Q: The target is a bacterial cupin type-2 domain-containing protein: MHLETKNALDTLKLSRAPFAVLFEHGSLSVEIYKPVGEDLQQPHSRDEAYIVISGHGMFNNGGTQHPFVAGDFMFVAAGTEHRFETFSDDFSTWVLFYGPEGGENASH

The starting binder is a nanobody: QLQLVESGGGLVQAGGSMRLSCAASGTISHMVVGWHRQAPGKQRELVAKIGVYFTHYDDSVKGRFTISRDNTKNTVYLQMNSLKVEDTAVYYCAARPSSLVPWTYWGQGTQVTVSS

How does it sit, numbering each chain sequentially?

A: All structures and outcomes here are computed, not measured. Binder His30 in CDR1 and Tyr53 in CDR2 form backbone-to-backbone hydrogen bonds with target strand residues Val21 and Leu22, respectively, and binder Phe54 lies along that strand. Binder Lys49 and Arg96 form salt bridges with target Glu24. In CDR3, Ser99 hydrogen-bonds to target Ser29 and Glu31, while Leu100 rests against target His44 and Phe97. Each mutant is built on and compared with the incumbent, the best design so far.

Q: Would p.Tyr53Asn with p.Ser98Ile mature affinity?

A: No, predicted affinity erodes sharply. Binder Tyr53 lay against target Leu3 and Leu22, and binder Ser98 against target Phe19. The mutant cannot be placed reliably, so its contacts offer no explanation.

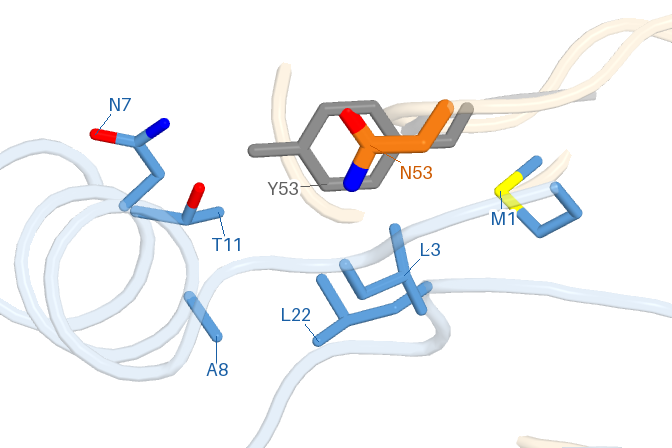
The p.Tyr53Asn site near target Leu3 and Leu22, with the old side chain gray, the new one orange and target residues blue. In every panel, a dashed line is a polar contact in that particular model; the description keeps to bonds found in a majority of the models.

Q: Is p.Ser29Phe with p.Ser99Gly favourable for binding?

A: It looks neutral in the predictions. Binder Phe29 reaches target Thr11 and Leu14, while Gly99 gives up serine's side-chain hydrogen bonds but has backbone bonds to target Glu31 and Arg46. Gains and losses may cancel. The starting design stays.

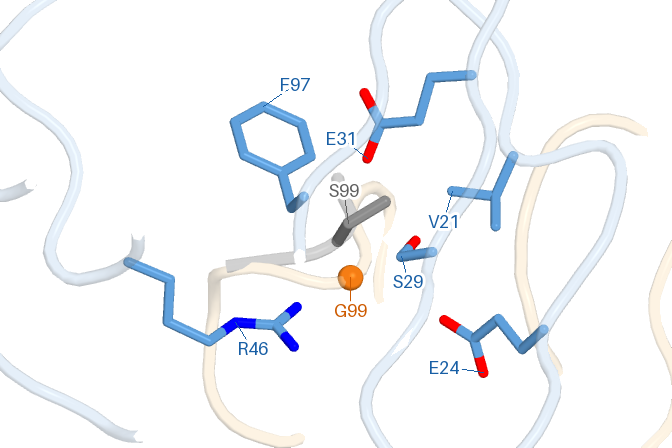
The p.Ser99Gly site near target Ser29, Glu31 and Arg46.

Q: Would p.Tyr53Val, p.Phe54Gln and p.Arg96Lys loosen the hold?

A: Yes, the modelled hold loosens greatly, with no dependable pose. Removing both aromatic rings from around target Leu22 may cost hydrophobic contact, though a salt-bridge partner of target Glu24 changes too.

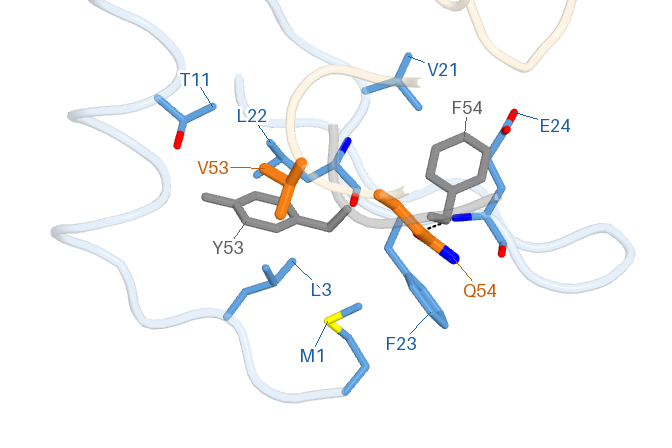
The p.Tyr53Val and p.Phe54Gln sites near target Leu3, Leu22 and Phe23.

Q: Is the mutant with p.Phe54Trp and p.Arg96Tyr a better binder than the incumbent?

A: No, it is predicted to be poorer. Binder Trp54 loses phenylalanine's contact with target Val21, and Tyr96 replaces the salt bridge to target Glu24 with a hydrogen bond. Both backbone bonds to the target strand disappear, suggesting that the new rings disturb the alignment.

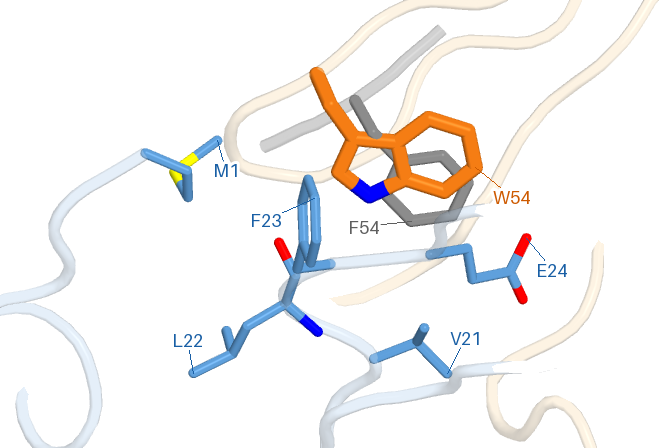
The p.Phe54Trp site beside target Val21 through Glu24.

Q: Would p.Tyr53Trp with p.Leu100Lys count as affinity-maturing?

A: No, computed affinity stays flat. Binder Trp53 keeps the backbone bond and also reaches target Asn7 and Ala8. Binder Lys100 still lies against target His44 and Phe97, plausibly through its hydrocarbon stem, and hydrogen-bonds to target Gln41. The extra contacts bring no clear benefit, and neither edit is kept.

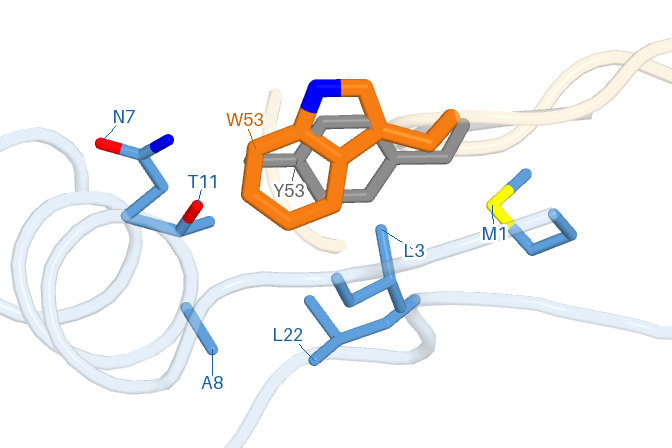
The p.Tyr53Trp site near target Leu3, Asn7, Ala8 and Leu22.

Q: Are p.Gly51Pro, p.Tyr53Pro and p.Ser99Lys favourable or unfavourable together?

A: Strongly unfavourable for predicted binding, and no trustworthy pose emerges. Proline lacks a backbone amide hydrogen and could disrupt pairing with target Leu22, while lysine may not fit serine's place by target Glu31. Either explanation is an inference.

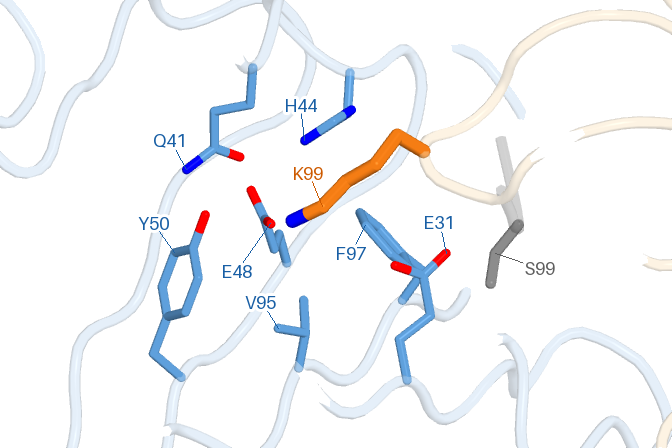
The p.Ser99Lys site near target Glu31, His44 and Glu48, with the mutant laid onto the incumbent's pose.

Q: Would you expect p.His30Pro with p.Ser99Asp to loosen the hold?

A: Yes, it is expected to loosen severely, leaving the placement uncertain. Proline may break binder His30's backbone pairing with target Val21, and aspartate would put a negative charge beside target Glu31.

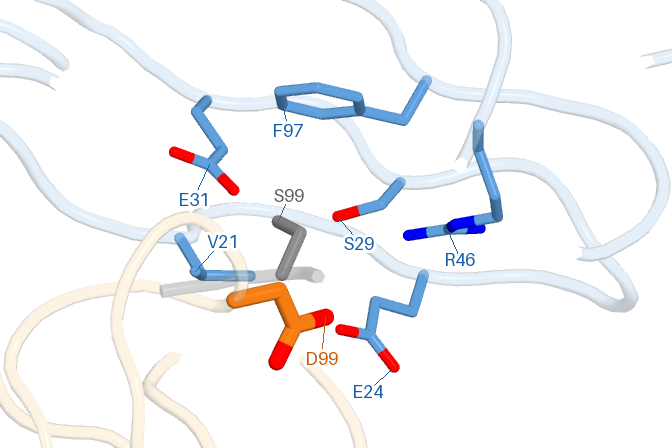
The p.Ser99Asp site near target Glu24, Ser29 and Glu31.

Q: Do p.Ser99Glu and p.Leu100Met make a better binder?

A: No, a far poorer one is predicted, without a reliable pose. Glutamate may be repelled by target Glu31, serine's former partner, but the loss of leucine against target His44 and Phe97 could also matter.

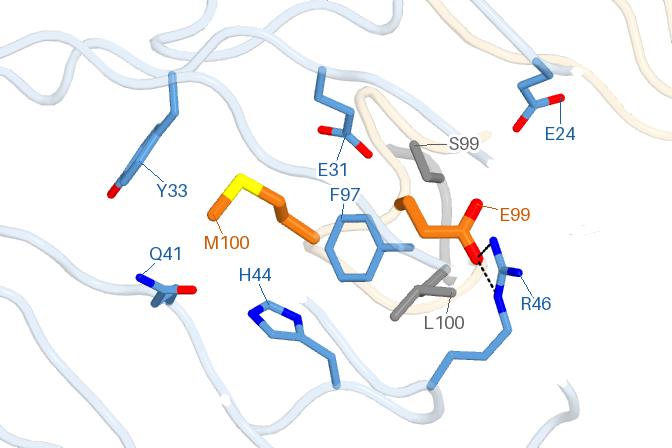
The p.Ser99Glu and p.Leu100Met sites near target Glu31, His44 and Phe97.

Q: Would p.Thr27His with p.Ser99Tyr mature affinity?

A: Yes, predicted affinity improves, and this becomes the incumbent. Binder Tyr99 trades serine's side-chain bonds for one to target Glu24, keeps the backbone bond to target Glu31, and spreads across target Val21, Ser29 and Phe97. Binder Leu100 gains target Phe19 and Tyr33, although Arg96 loses its salt bridge. Binder His27 only grazes target Ser15, where threonine rested, so tyrosine seems the likelier contributor, though it is not isolated.

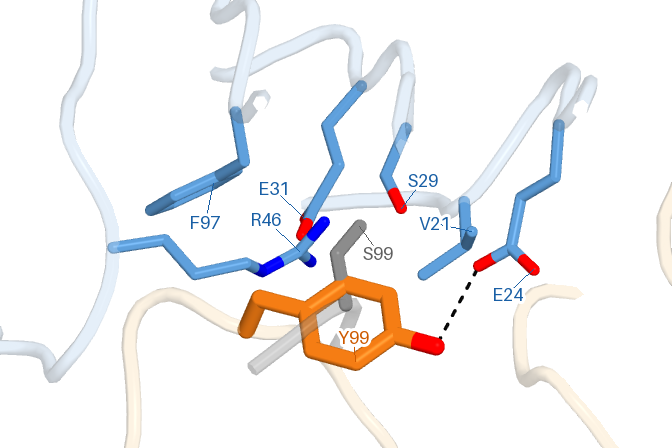
The p.Ser99Tyr site near target Val21, Glu24, Glu31 and Phe97.

Q: Is the combination of p.His27Thr, p.Val52Ala and p.Trp103Tyr favourable?

A: Favourable, by prediction, and all three carry forward. Binder Thr27 regains target Ser15, the smaller Ala52 keeps target Leu22 but leaves Thr11, and binder Tyr103 loses tryptophan's faint touch on target Gln42. Target Glu24 pairs with binder Arg96 again and loses its bond to Tyr99. These contacts do not reveal which edit helps.

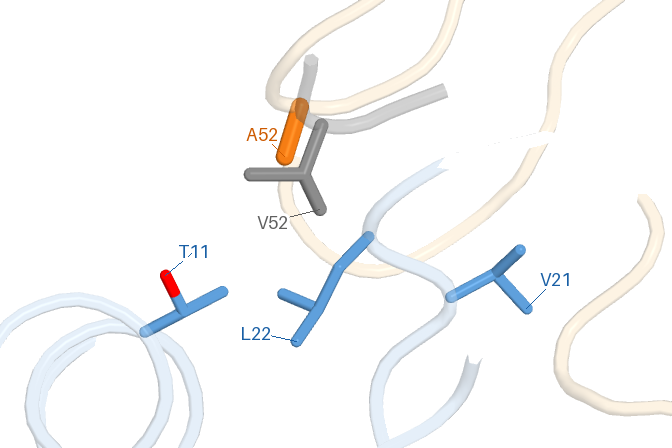
The p.Val52Ala site near target Thr11, Val21 and Leu22.

Q: Would p.Ala52Val, p.Tyr53Phe and p.Tyr99Ser weaken the grip?

A: Yes, the modelled grip is much weaker. Binder Val52 and Phe53 touch more of the target, including Thr11, and Ser99 recovers its old hydrogen bonds. However, binder Pro97 and Leu100 both leave target Phe19. Perhaps Tyr99 helps seat the whole loop.

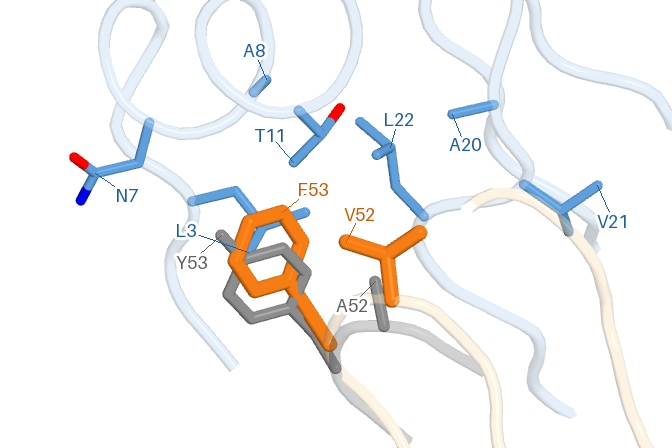
The p.Tyr53Phe and p.Ala52Val sites near target Leu3, Thr11 and Leu22.

Q: Does p.Tyr99Pro with p.Val101Phe give a better binder than the incumbent?

A: No, it is computed to be much poorer. Binder Pro99 still meets target Phe97 but loses the hydrogen bonds to target Glu31, His44 and Arg46. Binder Phe101 extends beyond target Phe19 to Tyr33, Leu40 and Gln41, while binder Leu100 leaves Phe19. The added bulk apparently cannot replace what is lost.

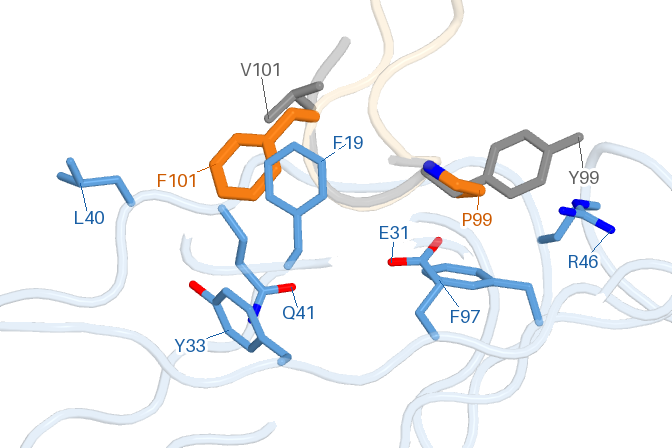
The p.Tyr99Pro and p.Val101Phe sites near target Phe19, Tyr33 and Phe97.

Q: Is p.His30Tyr with p.Val32His an affinity-maturing change?

A: No, expected affinity falls steeply. Binder Tyr30 keeps the backbone bond but trades target Ala17 for Thr11 and Leu14, and binder Thr27 leaves target Ser15. Binder His32 hydrogen-bonds to target Glu24 as Arg96's salt bridge goes. Larger side chains may crowd CDR1.

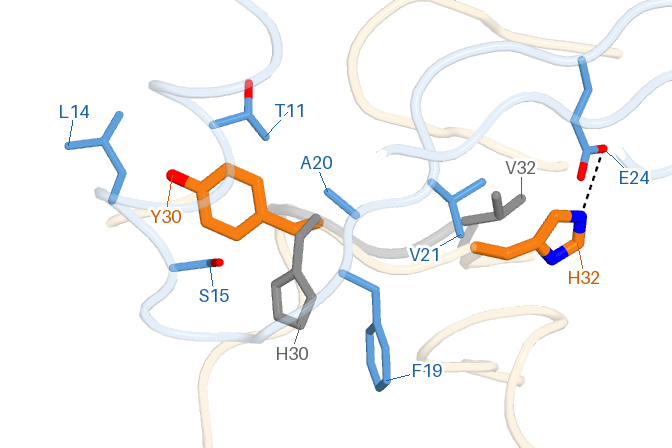
The p.His30Tyr and p.Val32His sites near target Leu14, Val21 and Glu24.

Q: Are p.Tyr53Gln, p.Phe54Arg and p.Pro97Tyr favourable or unfavourable?

A: Highly unfavourable in the model, and the binder sits differently. Its residues 53 and 54 abandon target Leu22: Gln53 meets target His44 and Ser45, and Arg54 forms salt bridges with target Glu31 and Glu48. Binder Tyr97 loses proline's contact with target Phe19. The new polar contacts seem a poor substitute for the original strand pairing.

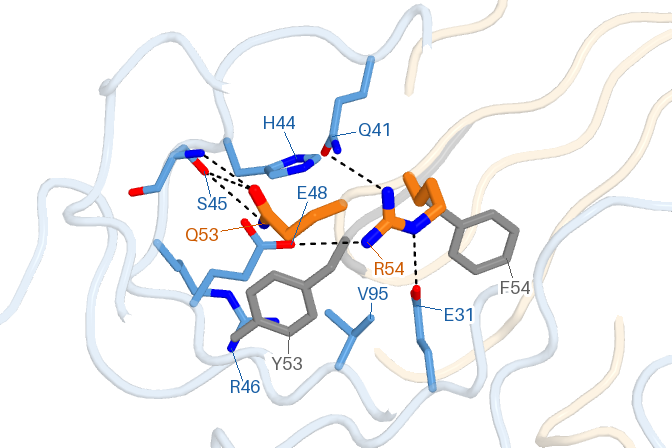
The p.Tyr53Gln and p.Phe54Arg sites near target Glu31, His44 and Glu48, with the incumbent laid onto the mutant's pose.

Q: Would p.Val32Ile, p.Arg96Ile and p.Tyr99Val loosen the hold?

A: Yes, the predicted hold is far looser. Binder Ile32 adds contact with target Glu24, but Ile96 cannot form arginine's salt bridge and finds no lasting partner. Binder Val99 keeps target Glu31 and Phe97 while losing Ser29, His44 and Arg46, possibly for lack of reach.

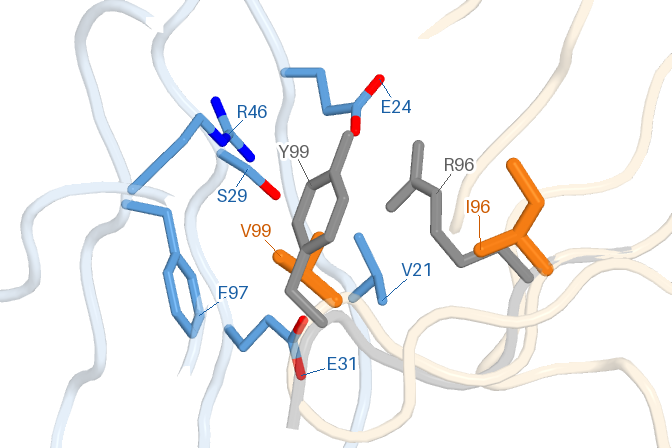
The p.Tyr99Val and p.Arg96Ile sites near target Glu24, Glu31 and Phe97.

Q: Is the mutant with p.Val32Ser and p.Pro102Asp a better binder?

A: Yes, it is the better predicted binder and becomes the incumbent. Binder Ser32 still meets target Val21, and Asp102, like proline, only brushes target Gln42. Binder Phe54 and Tyr99 now reach target Val21, and Tyr99 hydrogen-bonds to target Glu24 as Arg96's salt bridge goes. The smaller serine may make room for the rings, though the edits are not separated.

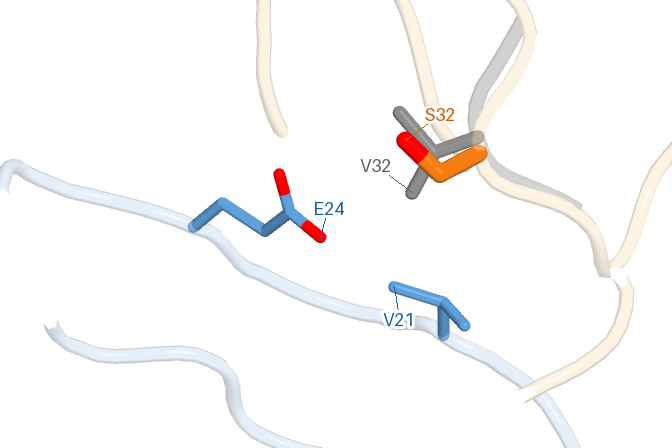
The p.Val32Ser site near target Val21 and Glu24.

Q: Would p.Ala52Tyr, p.Phe54Met and p.Ser98Phe mature affinity?

A: No, modelled affinity erodes badly, with no credible placement. Large rings may not fit where alanine met target Leu22 and serine bonded to target Glu31. The binder also loses Phe54's ring along the strand.

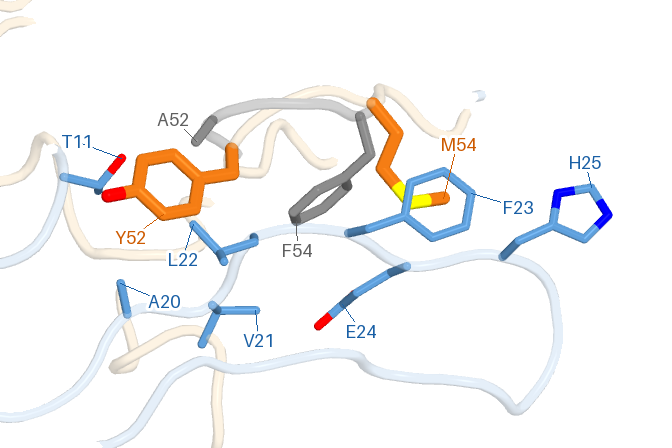
The p.Ala52Tyr and p.Phe54Met sites near target Val21 through Glu24, with the mutant laid onto the incumbent's pose.

Q: Are p.Thr27Tyr, p.Leu100Thr and p.Val101Trp favourable for binding?

A: They are predicted to be very unfavourable. Binder Thr100 touches only target Gln41, whereas leucine nestled among target Phe19, Tyr33, His44, Val95 and Phe97. Vacating that largely hydrophobic patch probably hurts, but binder Tyr27 also loses target Ser15, and Tyr99 its bond to target Glu24. Binder Trp101 simply keeps target Phe19.

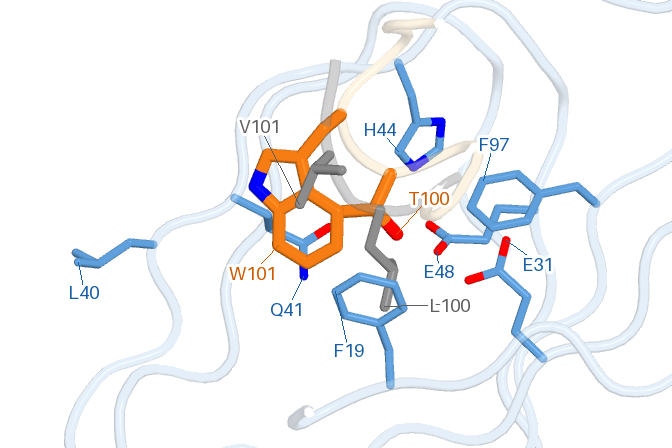
The p.Leu100Thr and p.Val101Trp sites near target Phe19, Gln41 and Phe97.

Q: Which design is best overall?

A: The one carrying p.Val32Ser, p.Val52Ala, p.Ser99Tyr, p.Pro102Asp and p.Trp103Tyr, predicted to bind far better than the start, with a confidently modelled interface: QLQLVESGGGLVQAGGSMRLSCAASGTISHMSVGWHRQAPGKQRELVAKIGAYFTHYDDSVKGRFTISRDNTKNTVYLQMNSLKVEDTAVYYCAARPSYLVDYTYWGQGTQVTVSS

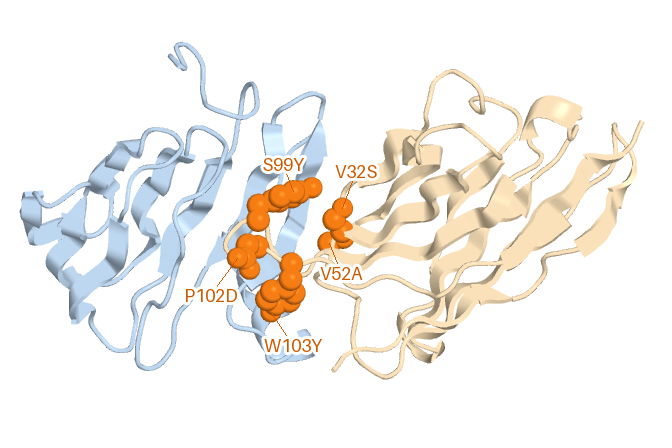
The whole final complex, with the target pale blue, the binder pale orange and side chains that differ from the start as orange spheres.

Q: What does this target want from a binder?

A: The predictions favour backbone pairing from binder positions 30 and 53 to target Val21 and Leu22, supported by an aromatic residue at binder 53, phenylalanine at 54 and small side chains at 32 and 52. In CDR3 they favour Tyr99, whose ring and hydroxyl suit the mixed surface of target Val21, Glu24 and Phe97, with Ser98 bonding to target Glu31. Binder position 100 appears to need hydrocarbon reach towards target His44 and Phe97, as leucine or lysine provides. Target Glu24 pairs with binder Lys49; the Arg96 bridge seems dispensable, although every mutant replacing that arginine fares worse.

The predictions disfavour proline at binder 30, 53 or 99, charge at 99, and stripping the CDR2 rings. Because the edits come in groups, these preferences remain inferences. Extra bulk or extra contacts alone do not ensure better predicted binding.